Editing an antibody against a Helicobacter FeoA-like protein

The surface this antibody Fv covers runs across helices, loops and strands, mixing charged side chains with hydrophobic patches. It belongs to the ferrous iron transporter FeoA-like domain-containing protein of Helicobacter. All structures and binding outcomes here are computed, not measured.

Target sequence: MTSNTANALDTLETTTLNAITLDECKPNHCYKITSIHFTNQAIKERLASFGVVRGALCTILCAAPNKATLSIQVNQTLVALRGEEAKLIFVEPIHR

Starting design: VH: EVQLVQSGAEVKKPGESLKISCRGSGYEFKFYKIGWVRQMPGKGLEWMGIIDPLVSAKRYSPSFQGQVTISADKSINTAYLQWSSLKASDTAMYYCARVPRGSEAPYHGLDYWGQGTLVTVSS VL: DIQMTQSPSSLSASVGDRVTITCRASQSVSKYLNWYQQKPGKTPKLLIYAADNLQSGVPSRFSGSGSGTDFTLTISSLQPEDFATYYCQQGYGSAHSSFGQGTKVEIK

Modelled complex:
Amino acid sequence: MTSNTANALDTLETTTLNAITLDECKPNHCYKITSIHFTNQAIKERLASFGVVRGALCTILCAAPNKATLSIQVNQTLVALRGEEAKLIFVEPIHR
Amino acid sequence: EVQLVQSGAEVKKPGESLKISCRGSGYEFKFYKIGWVRQMPGKGLEWMGIIDPLVSAKRYSPSFQGQVTISADKSINTAYLQWSSLKASDTAMYYCARVPRGSEAPYHGLDYWGQGTLVTVSS
Amino acid sequence: DIQMTQSPSSLSASVGDRVTITCRASQSVSKYLNWYQQKPGKTPKLLIYAADNLQSGVPSRFSGSGSGTDFTLTISSLQPEDFATYYCQQGYGSAHSSFGQGTKVEIK
């Protein structure tokens, strides 16, 4: 019973460690963005204007063979990402 | 060309502190999680814990929680394992290993291993 | 915590034998199960990931199967260089990762 706060912290840490990056996602599976780690503010603002923000649901539609570019769908909007941008977007799978 | 190079063997006395290192090269270090594995002499492999260097998120196996500290400095591609006060029972081989990037969470194997750091703690 | 139990703890076999090692998880780990080989005095080496995927550079005589709680590593024709200890490891995903206790394979 003394572990309720520890359980909550362990769950958050485990969720963070179980997160994958957007470039690692499988096509046509749905994911929720849990955090975004861009250092370039202009890129962050551009992607946010397309709905690429924490909490958004997204799907990988296609990727170049070398993962240099990805196309994703966010709220019916198609967004093109560089592989380096996708590596900074943490996601978790959702059951659908 | 992926390599994990660990710091050299250590001979310590009980109560001393120790910090051992694991330096990754040949890949983009910050994008790969690092696991730590203990092997006591003549024994099997034991999972100690994991760190994501990008965000410094970490998790310990319950038997190691509070016993060691896992950390990373992604600016120098290095992960660390440290003790504030060594015990004789800490005598073991310690491995760092890389978790490959995966398309399906939460899958994680250990695809490249450091050479190991032998820690000997003698009373 | 998810406990991983390997069977047998050790075995002896002849060159050319088919060797089967099993690993049982205390609760389902889906396909998040890996196999490692460790030769005496050497670092562990990944053989199989995600239950049945052969790691690059691993000989094709090694194979894995299973999902859920029951997993198998098979060596179709044992070679002298396969003298080693084998470990299963459940993936990080559902709980803390953990290793089985190991299976020592000795060549007769």

Numbering is sequential along each chain. Binder residues are marked heavy or light, and unmarked residues are the target's. Each mutant is compared with the parent sequence, the best design so far.

In CDR-H1, heavy F31 rests against K87 and L88, and heavy K33 against L17. How do heavy F31->L and heavy K33->R affect the predicted favourability of binding? It falls sharply, and no reliable complex emerges. Losing the ring or adding bulk beside L17 could be responsible.

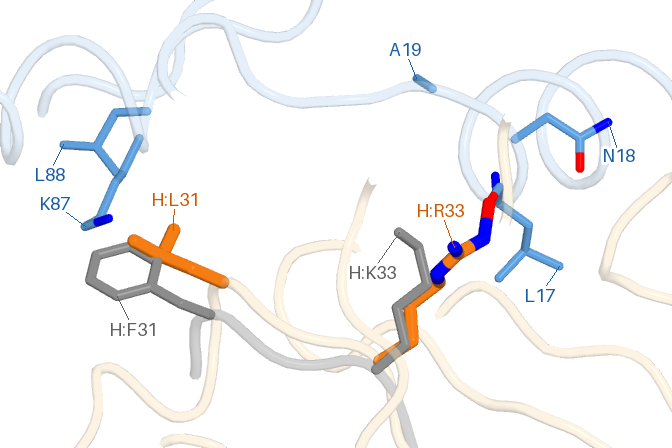
Heavy F31->L and heavy K33->R near target L17, K87 and L88, with old side chains gray, new ones orange and target residues blue. Throughout, dashed lines are the polar contacts of just the one model drawn; the discussion ignores those that don't recur across predictions.

Heavy R101, in CDR-H3, forms salt bridges with D23 and E24, hydrogen-bonds to T21 and lies against K87. Does heavy R101->N damage binding? It does: predicted binding suffers badly, and the placement becomes uncertain. Short, neutral asparagine probably cannot serve this acidic loop.

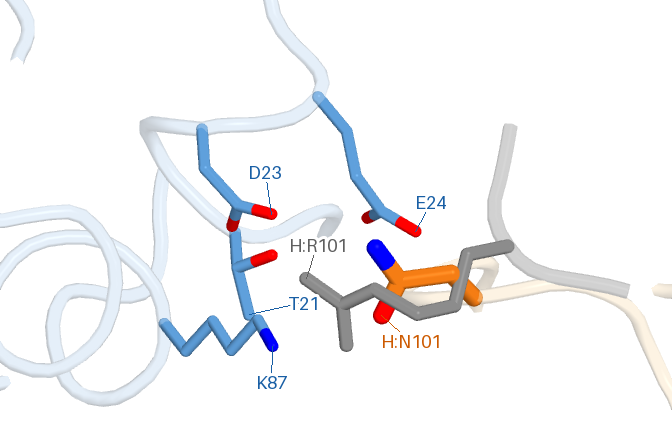
Heavy R101->N laid onto the parent's pose, with target T21, D23, E24 and K87.

In CDR-H2, heavy D52 only grazes L17 and F90, while heavy V55 contacts H37 and F90. What follows from heavy D52->Y with heavy V55->F? Predicted binding is enhanced, and both edits are carried forward. The phenylalanine adds T16 to the valine's partners and the tyrosine brushes T16 and L17, though heavy E28 loses its salt bridge to K87. Aromatic rings plausibly cover this largely nonpolar patch better, but neither edit can be credited alone.

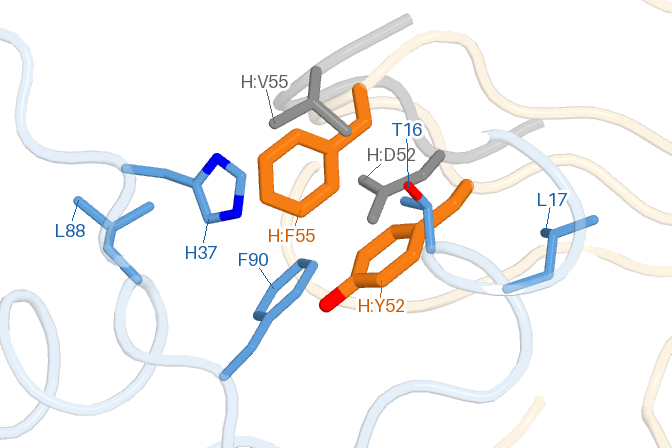
Heavy D52->Y and heavy V55->F with target T16, L17, H37, L88 and F90.

Nearby, heavy L54 now makes only light contact with L88. What is the binding outcome of heavy L54->I? The prediction improves, and the edit joins the parent sequence. Isoleucine hardly touches L88 either, so its own contacts do not explain the gain. Its branching may settle the neighbours: heavy Y52 presses on L17, heavy F31 reaches E84 and heavy E28 regains K87, although heavy E104 lets go of K26.

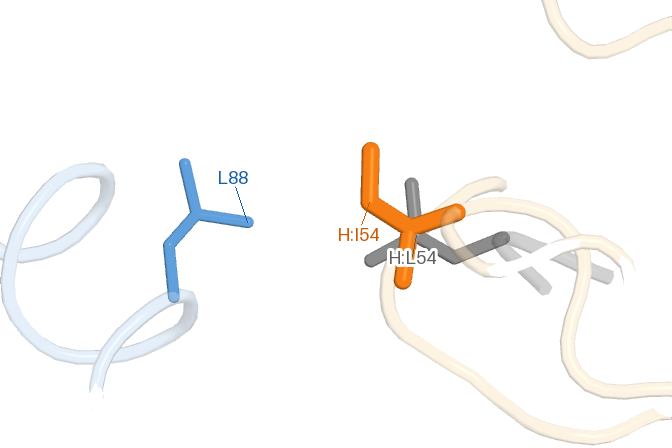
Heavy L54->I beside target L88.

Heavy F55 now spans T16, H37, L88 and F90. Does heavy F55->P raise, lower or preserve predicted binding? It lowers it. Proline keeps T16 and F90 but loses H37 and L88, and heavy K33 no longer rests on L17. Neighbours pick up H37 and F90, yet apparently cannot replace the large ring.

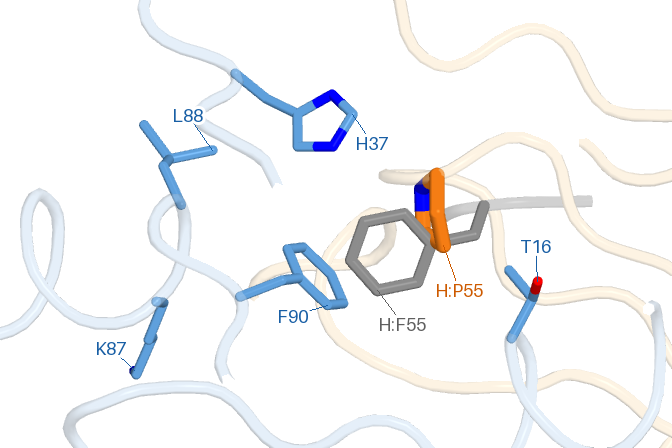
Heavy F55->P with target T16, H37, L88 and F90.

At the end of CDR-H2, heavy R59 hydrogen-bonds to T14. Is heavy R59->P likely to make the binder stickier? No, it is predicted to be far less sticky, with no dependable docked structure. Proline cannot donate that hydrogen bond and may also distort the backbone.

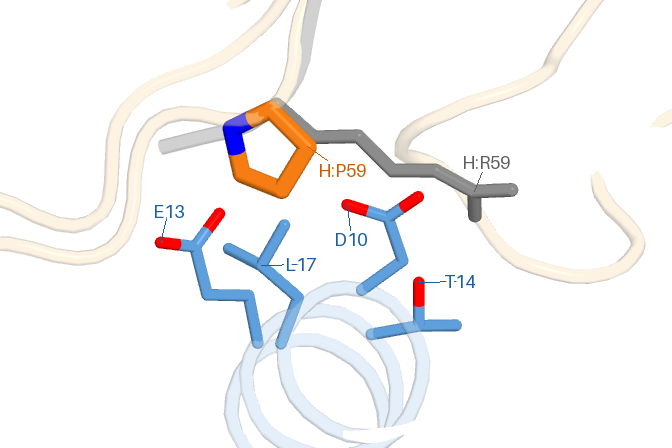
Heavy R59->P with target D10, E13, T14 and L17.

Heavy K33 lies against L17 and hydrogen-bonds to its backbone, while heavy P106 in CDR-H3 skims L17 and N18. How does the computed favourability of binding respond to heavy K33->V with heavy P106->T? It drops steeply, leaving no trustworthy pose. Valine cannot make the lysine's hydrogen bond, and removing proline may loosen the loop; either could matter.

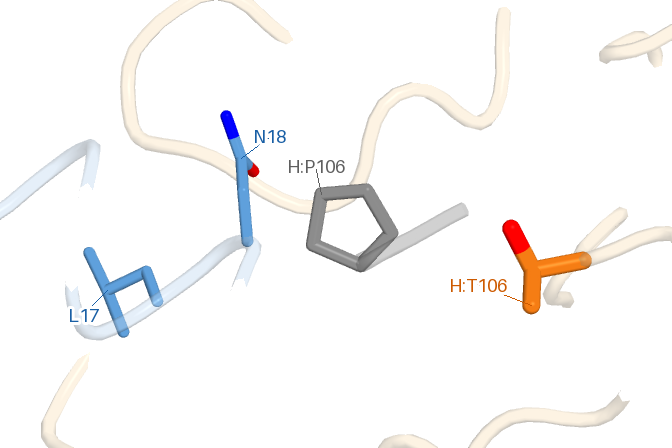
Heavy P106->T laid onto the parent's pose, with target L17 and N18.

Heavy I54 grazes L88, next to heavy F55 on the patch around F90. Is binding harmed by heavy I54->L with heavy F55->P? Yes, modelled binding suffers. Leucine contacts H37, L88 and F90, but proline again holds only T16 and F90. Each edit goes against an earlier comparison, and leucine's added contacts do not appear to compensate.

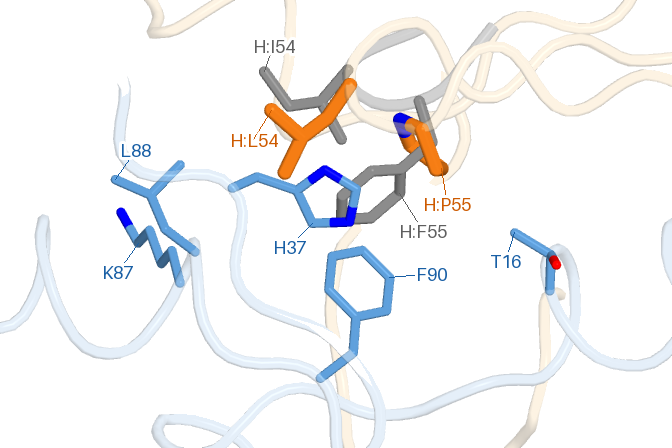
Heavy I54->L and heavy F55->P with target T16, H37, L88 and F90.

Heavy S56, in CDR-H2, just brushes E13. What is the consequence of heavy S56->D? Predicted binding is essentially unaltered, so the serine stays. Aspartate remains as marginal to E13, probably too distant for much repulsion. Heavy E104 regains a salt bridge with K26, without evident benefit.

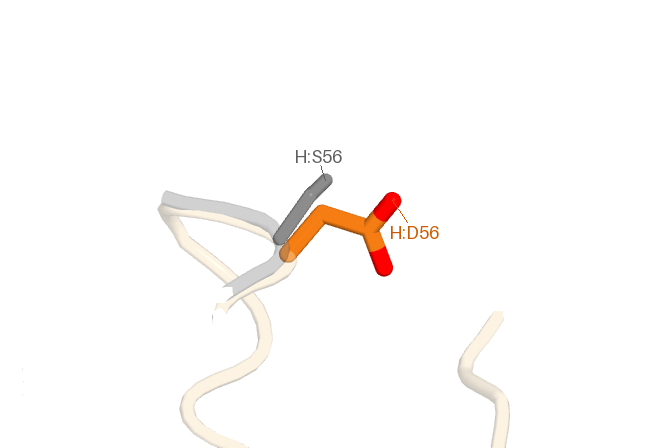
Heavy S56->D, with no target residue close enough to draw.

With heavy F55 covering T16, H37, L88 and F90 and heavy S56 at the fringe of E13, how does binding fare under heavy F55->P plus heavy S56->N? The prediction is impaired binding. Asparagine stays peripheral, proline gives up H37 and L88, and heavy K33 and heavy Y52 stop packing against L17. Proline is the likely cause, since it also lowers the prediction by itself.

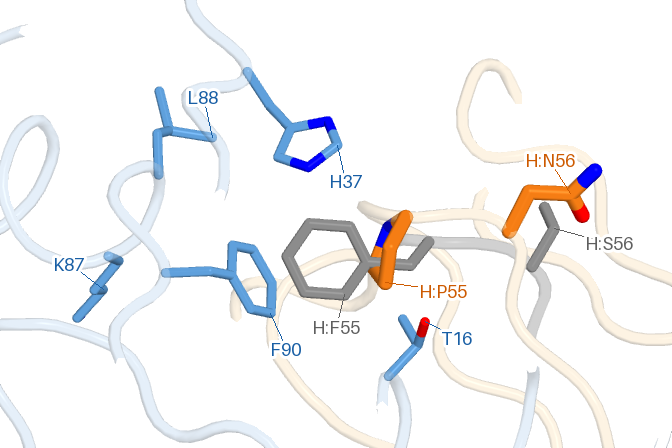
Heavy F55->P and heavy S56->N with target T16, H37, L88 and F90.

Heavy I54 has slight contact with L88, as light S94 in CDR-L3 has with N18. Do heavy I54->H and light S94->D raise, lower or preserve binding? They lower it in the model. Histidine rests on L88 and aspartate hydrogen-bonds to N18, but heavy Y52 loses its packing on L17. That loss may outweigh the gains, though the edits cannot be separated.

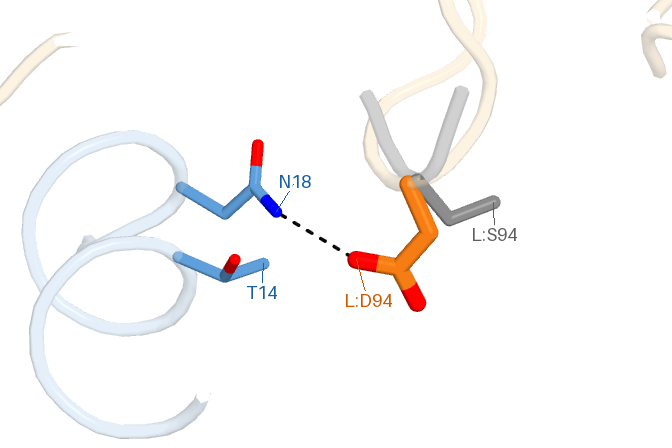
Light S94->D with target T14 and N18.

In CDR-H1, heavy E28 forms a salt bridge with K87 but sits near the like-charged E84, and heavy F31 contacts both. Are heavy E28->R and heavy F31->I likely to give a stickier binder? No, a less sticky one is predicted. Arginine pairs with E84 and reaches L88, giving up the K87 bridge. Isoleucine retains only K87, and heavy F55 loses L88. The charge reversal seems to trade one partner for another while the smaller side chain covers less.

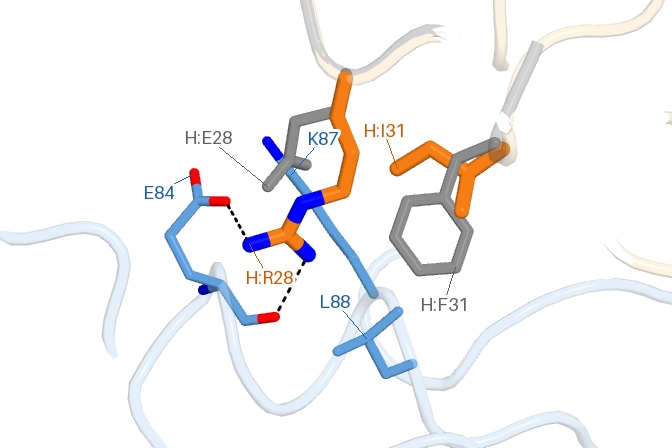
Heavy E28->R and heavy F31->I with target E84, K87 and L88, the parent laid onto the new pose.

Heavy R101 still engages T21, D23, E24 and K87. What does heavy R101->I do to the predicted favourability of binding? It goes down greatly, and no convincing complex forms. With polar and hydrophobic replacements faring alike, arginine's positive charge and reach are probably what this site needs.

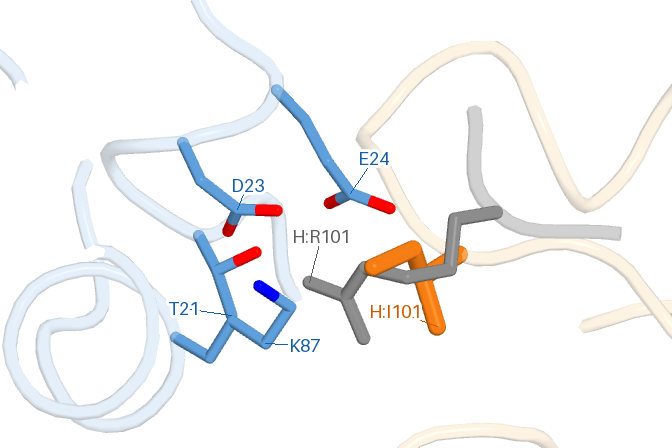
Heavy R101->I laid onto the parent's pose, with target T21, D23, E24 and K87.

Heavy S56 remains at the edge of E13. Does heavy S56->R damage binding? It does not; predicted binding is about stable, and the parent sequence stands. Arginine finds no lasting partner. Tolerance of either charge suggests that this position faces mostly solvent.

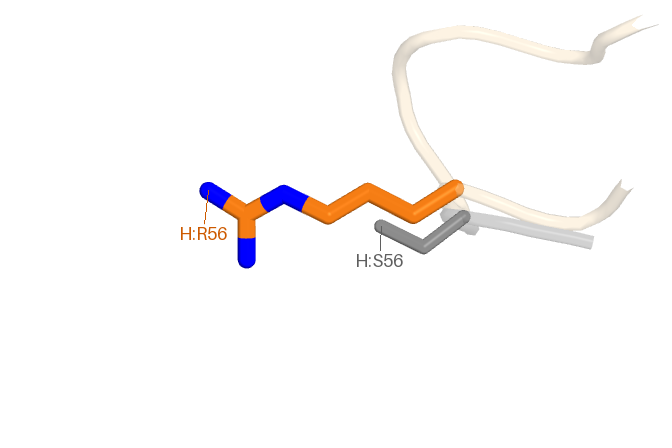
Heavy S56->R, with no target residue near enough to be shown.

Heavy S103 in CDR-H3 skims I20 and E24, and light G93 in CDR-L3 skims N18. What results from heavy S103->Y with light G93->T? Binding is predicted to be enhanced, and both edits are kept. Tyrosine lies across C25, K26 and P27, threonine packs against N18, and heavy E104 gains I20, K26 and a backbone hydrogen bond to E24. Larger side chains seem to fill unused space, though their separate shares are unknown.

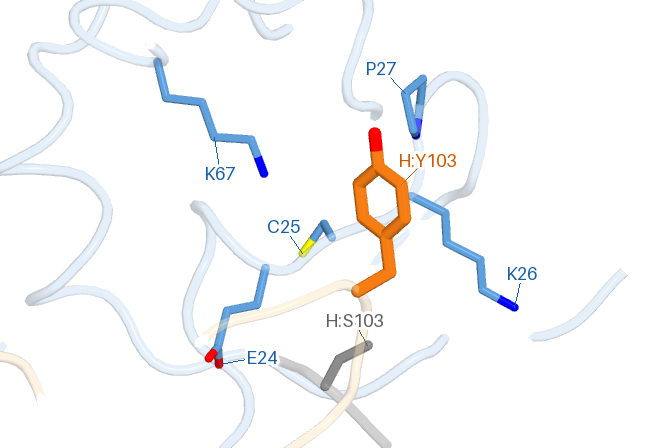
Heavy S103->Y with target E24, C25, K26 and P27, the parent laid onto the new pose.

Heavy H108 in CDR-H3 has no persistent target contact, while light S94 now hydrogen-bonds to N18 and the backbone of L17. How does binding turn out with heavy H108->G and light S94->R? It is predicted to be roughly unchanged, and neither edit is kept. Glycine finds no steady partner. Arginine holds N18, bonds to the backbone of A19 and forms a salt bridge with E24, but heavy E104 loses I20, E24 and K26. The gains and losses may cancel.

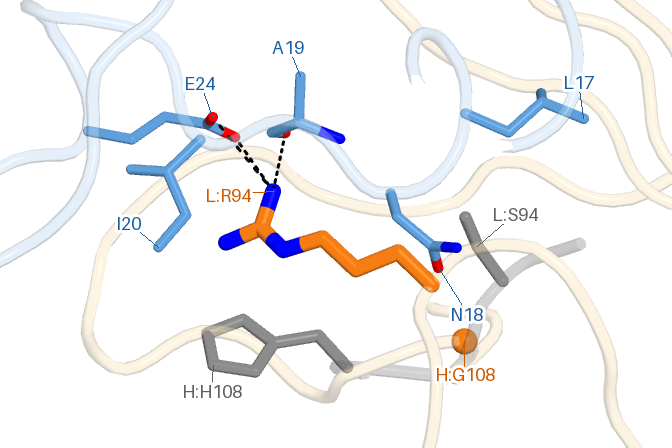
Heavy H108->G and light S94->R with target L17, N18, A19, I20 and E24.

Heavy I54 grazes L88, and heavy E104 contacts I20 and K26 while hydrogen-bonding to Y31 and the E24 backbone. Do heavy I54->L and heavy E104->F raise, lower or preserve predicted binding? They lower it. Leucine rests on L88, but phenylalanine makes no sustained contact and heavy Y52 slips from L17. Losing the glutamate's interactions plausibly hurts, although leucine has already proved less favourable than isoleucine.

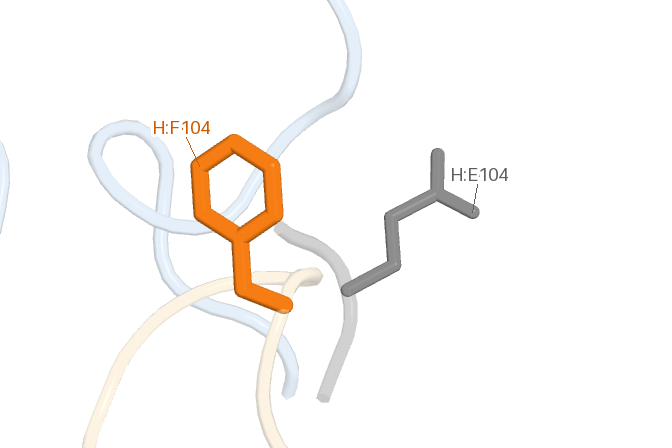
Heavy E104->F, the parent laid onto the new pose, with no target residue close enough to draw.

The best design carries heavy D52->Y, heavy L54->I, heavy V55->F, heavy S103->Y and light G93->T. It is predicted to bind far better than the start, with a confidently modelled interface.

Final design: VH: EVQLVQSGAEVKKPGESLKISCRGSGYEFKFYKIGWVRQMPGKGLEWMGIIYPIFSAKRYSPSFQGQVTISADKSINTAYLQWSSLKASDTAMYYCARVPRGYEAPYHGLDYWGQGTLVTVSS VL: DIQMTQSPSSLSASVGDRVTITCRASQSVSKYLNWYQQKPGKTPKLLIYAADNLQSGVPSRFSGSGSGTDFTLTISSLQPEDFATYYCQQGYTSAHSSFGQGTKVEIK

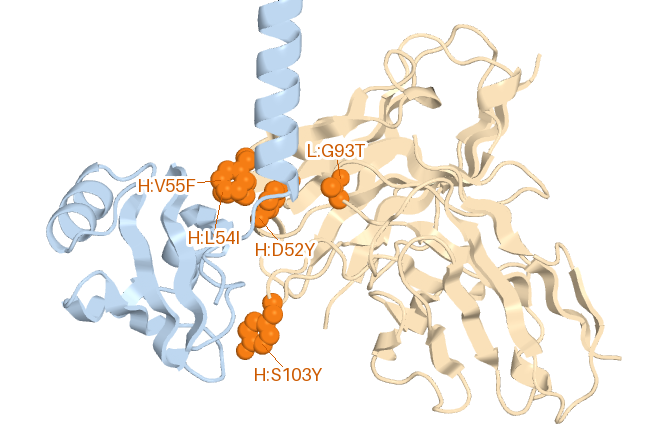
The whole final complex, target pale blue and binder pale orange, with side chains that differ from the start as orange spheres.

Against this target, the predictions favor arginine at heavy 101 for the acidic D23 and E24 loop, and a large aromatic at heavy 55 over T16, H37, L88 and F90, with isoleucine at heavy 54. They also favor keeping heavy R59 near D10 and T14. On evidence from paired edits only, they favor tyrosine at heavy 52 and lysine at heavy 33 around L17, phenylalanine at heavy 31 by K87, tyrosine at heavy 103 over C25 to P27, glutamate at heavy 104 by K26 and Y31, and threonine at light 93 against N18.

Heavy 56 appears tolerant of either charge. The predictions disfavor proline at heavy 55 or 59 and shorter, neutral side chains at heavy 101. They also caution against trusting a new hydrogen bond or salt bridge when it comes with lost packing elsewhere.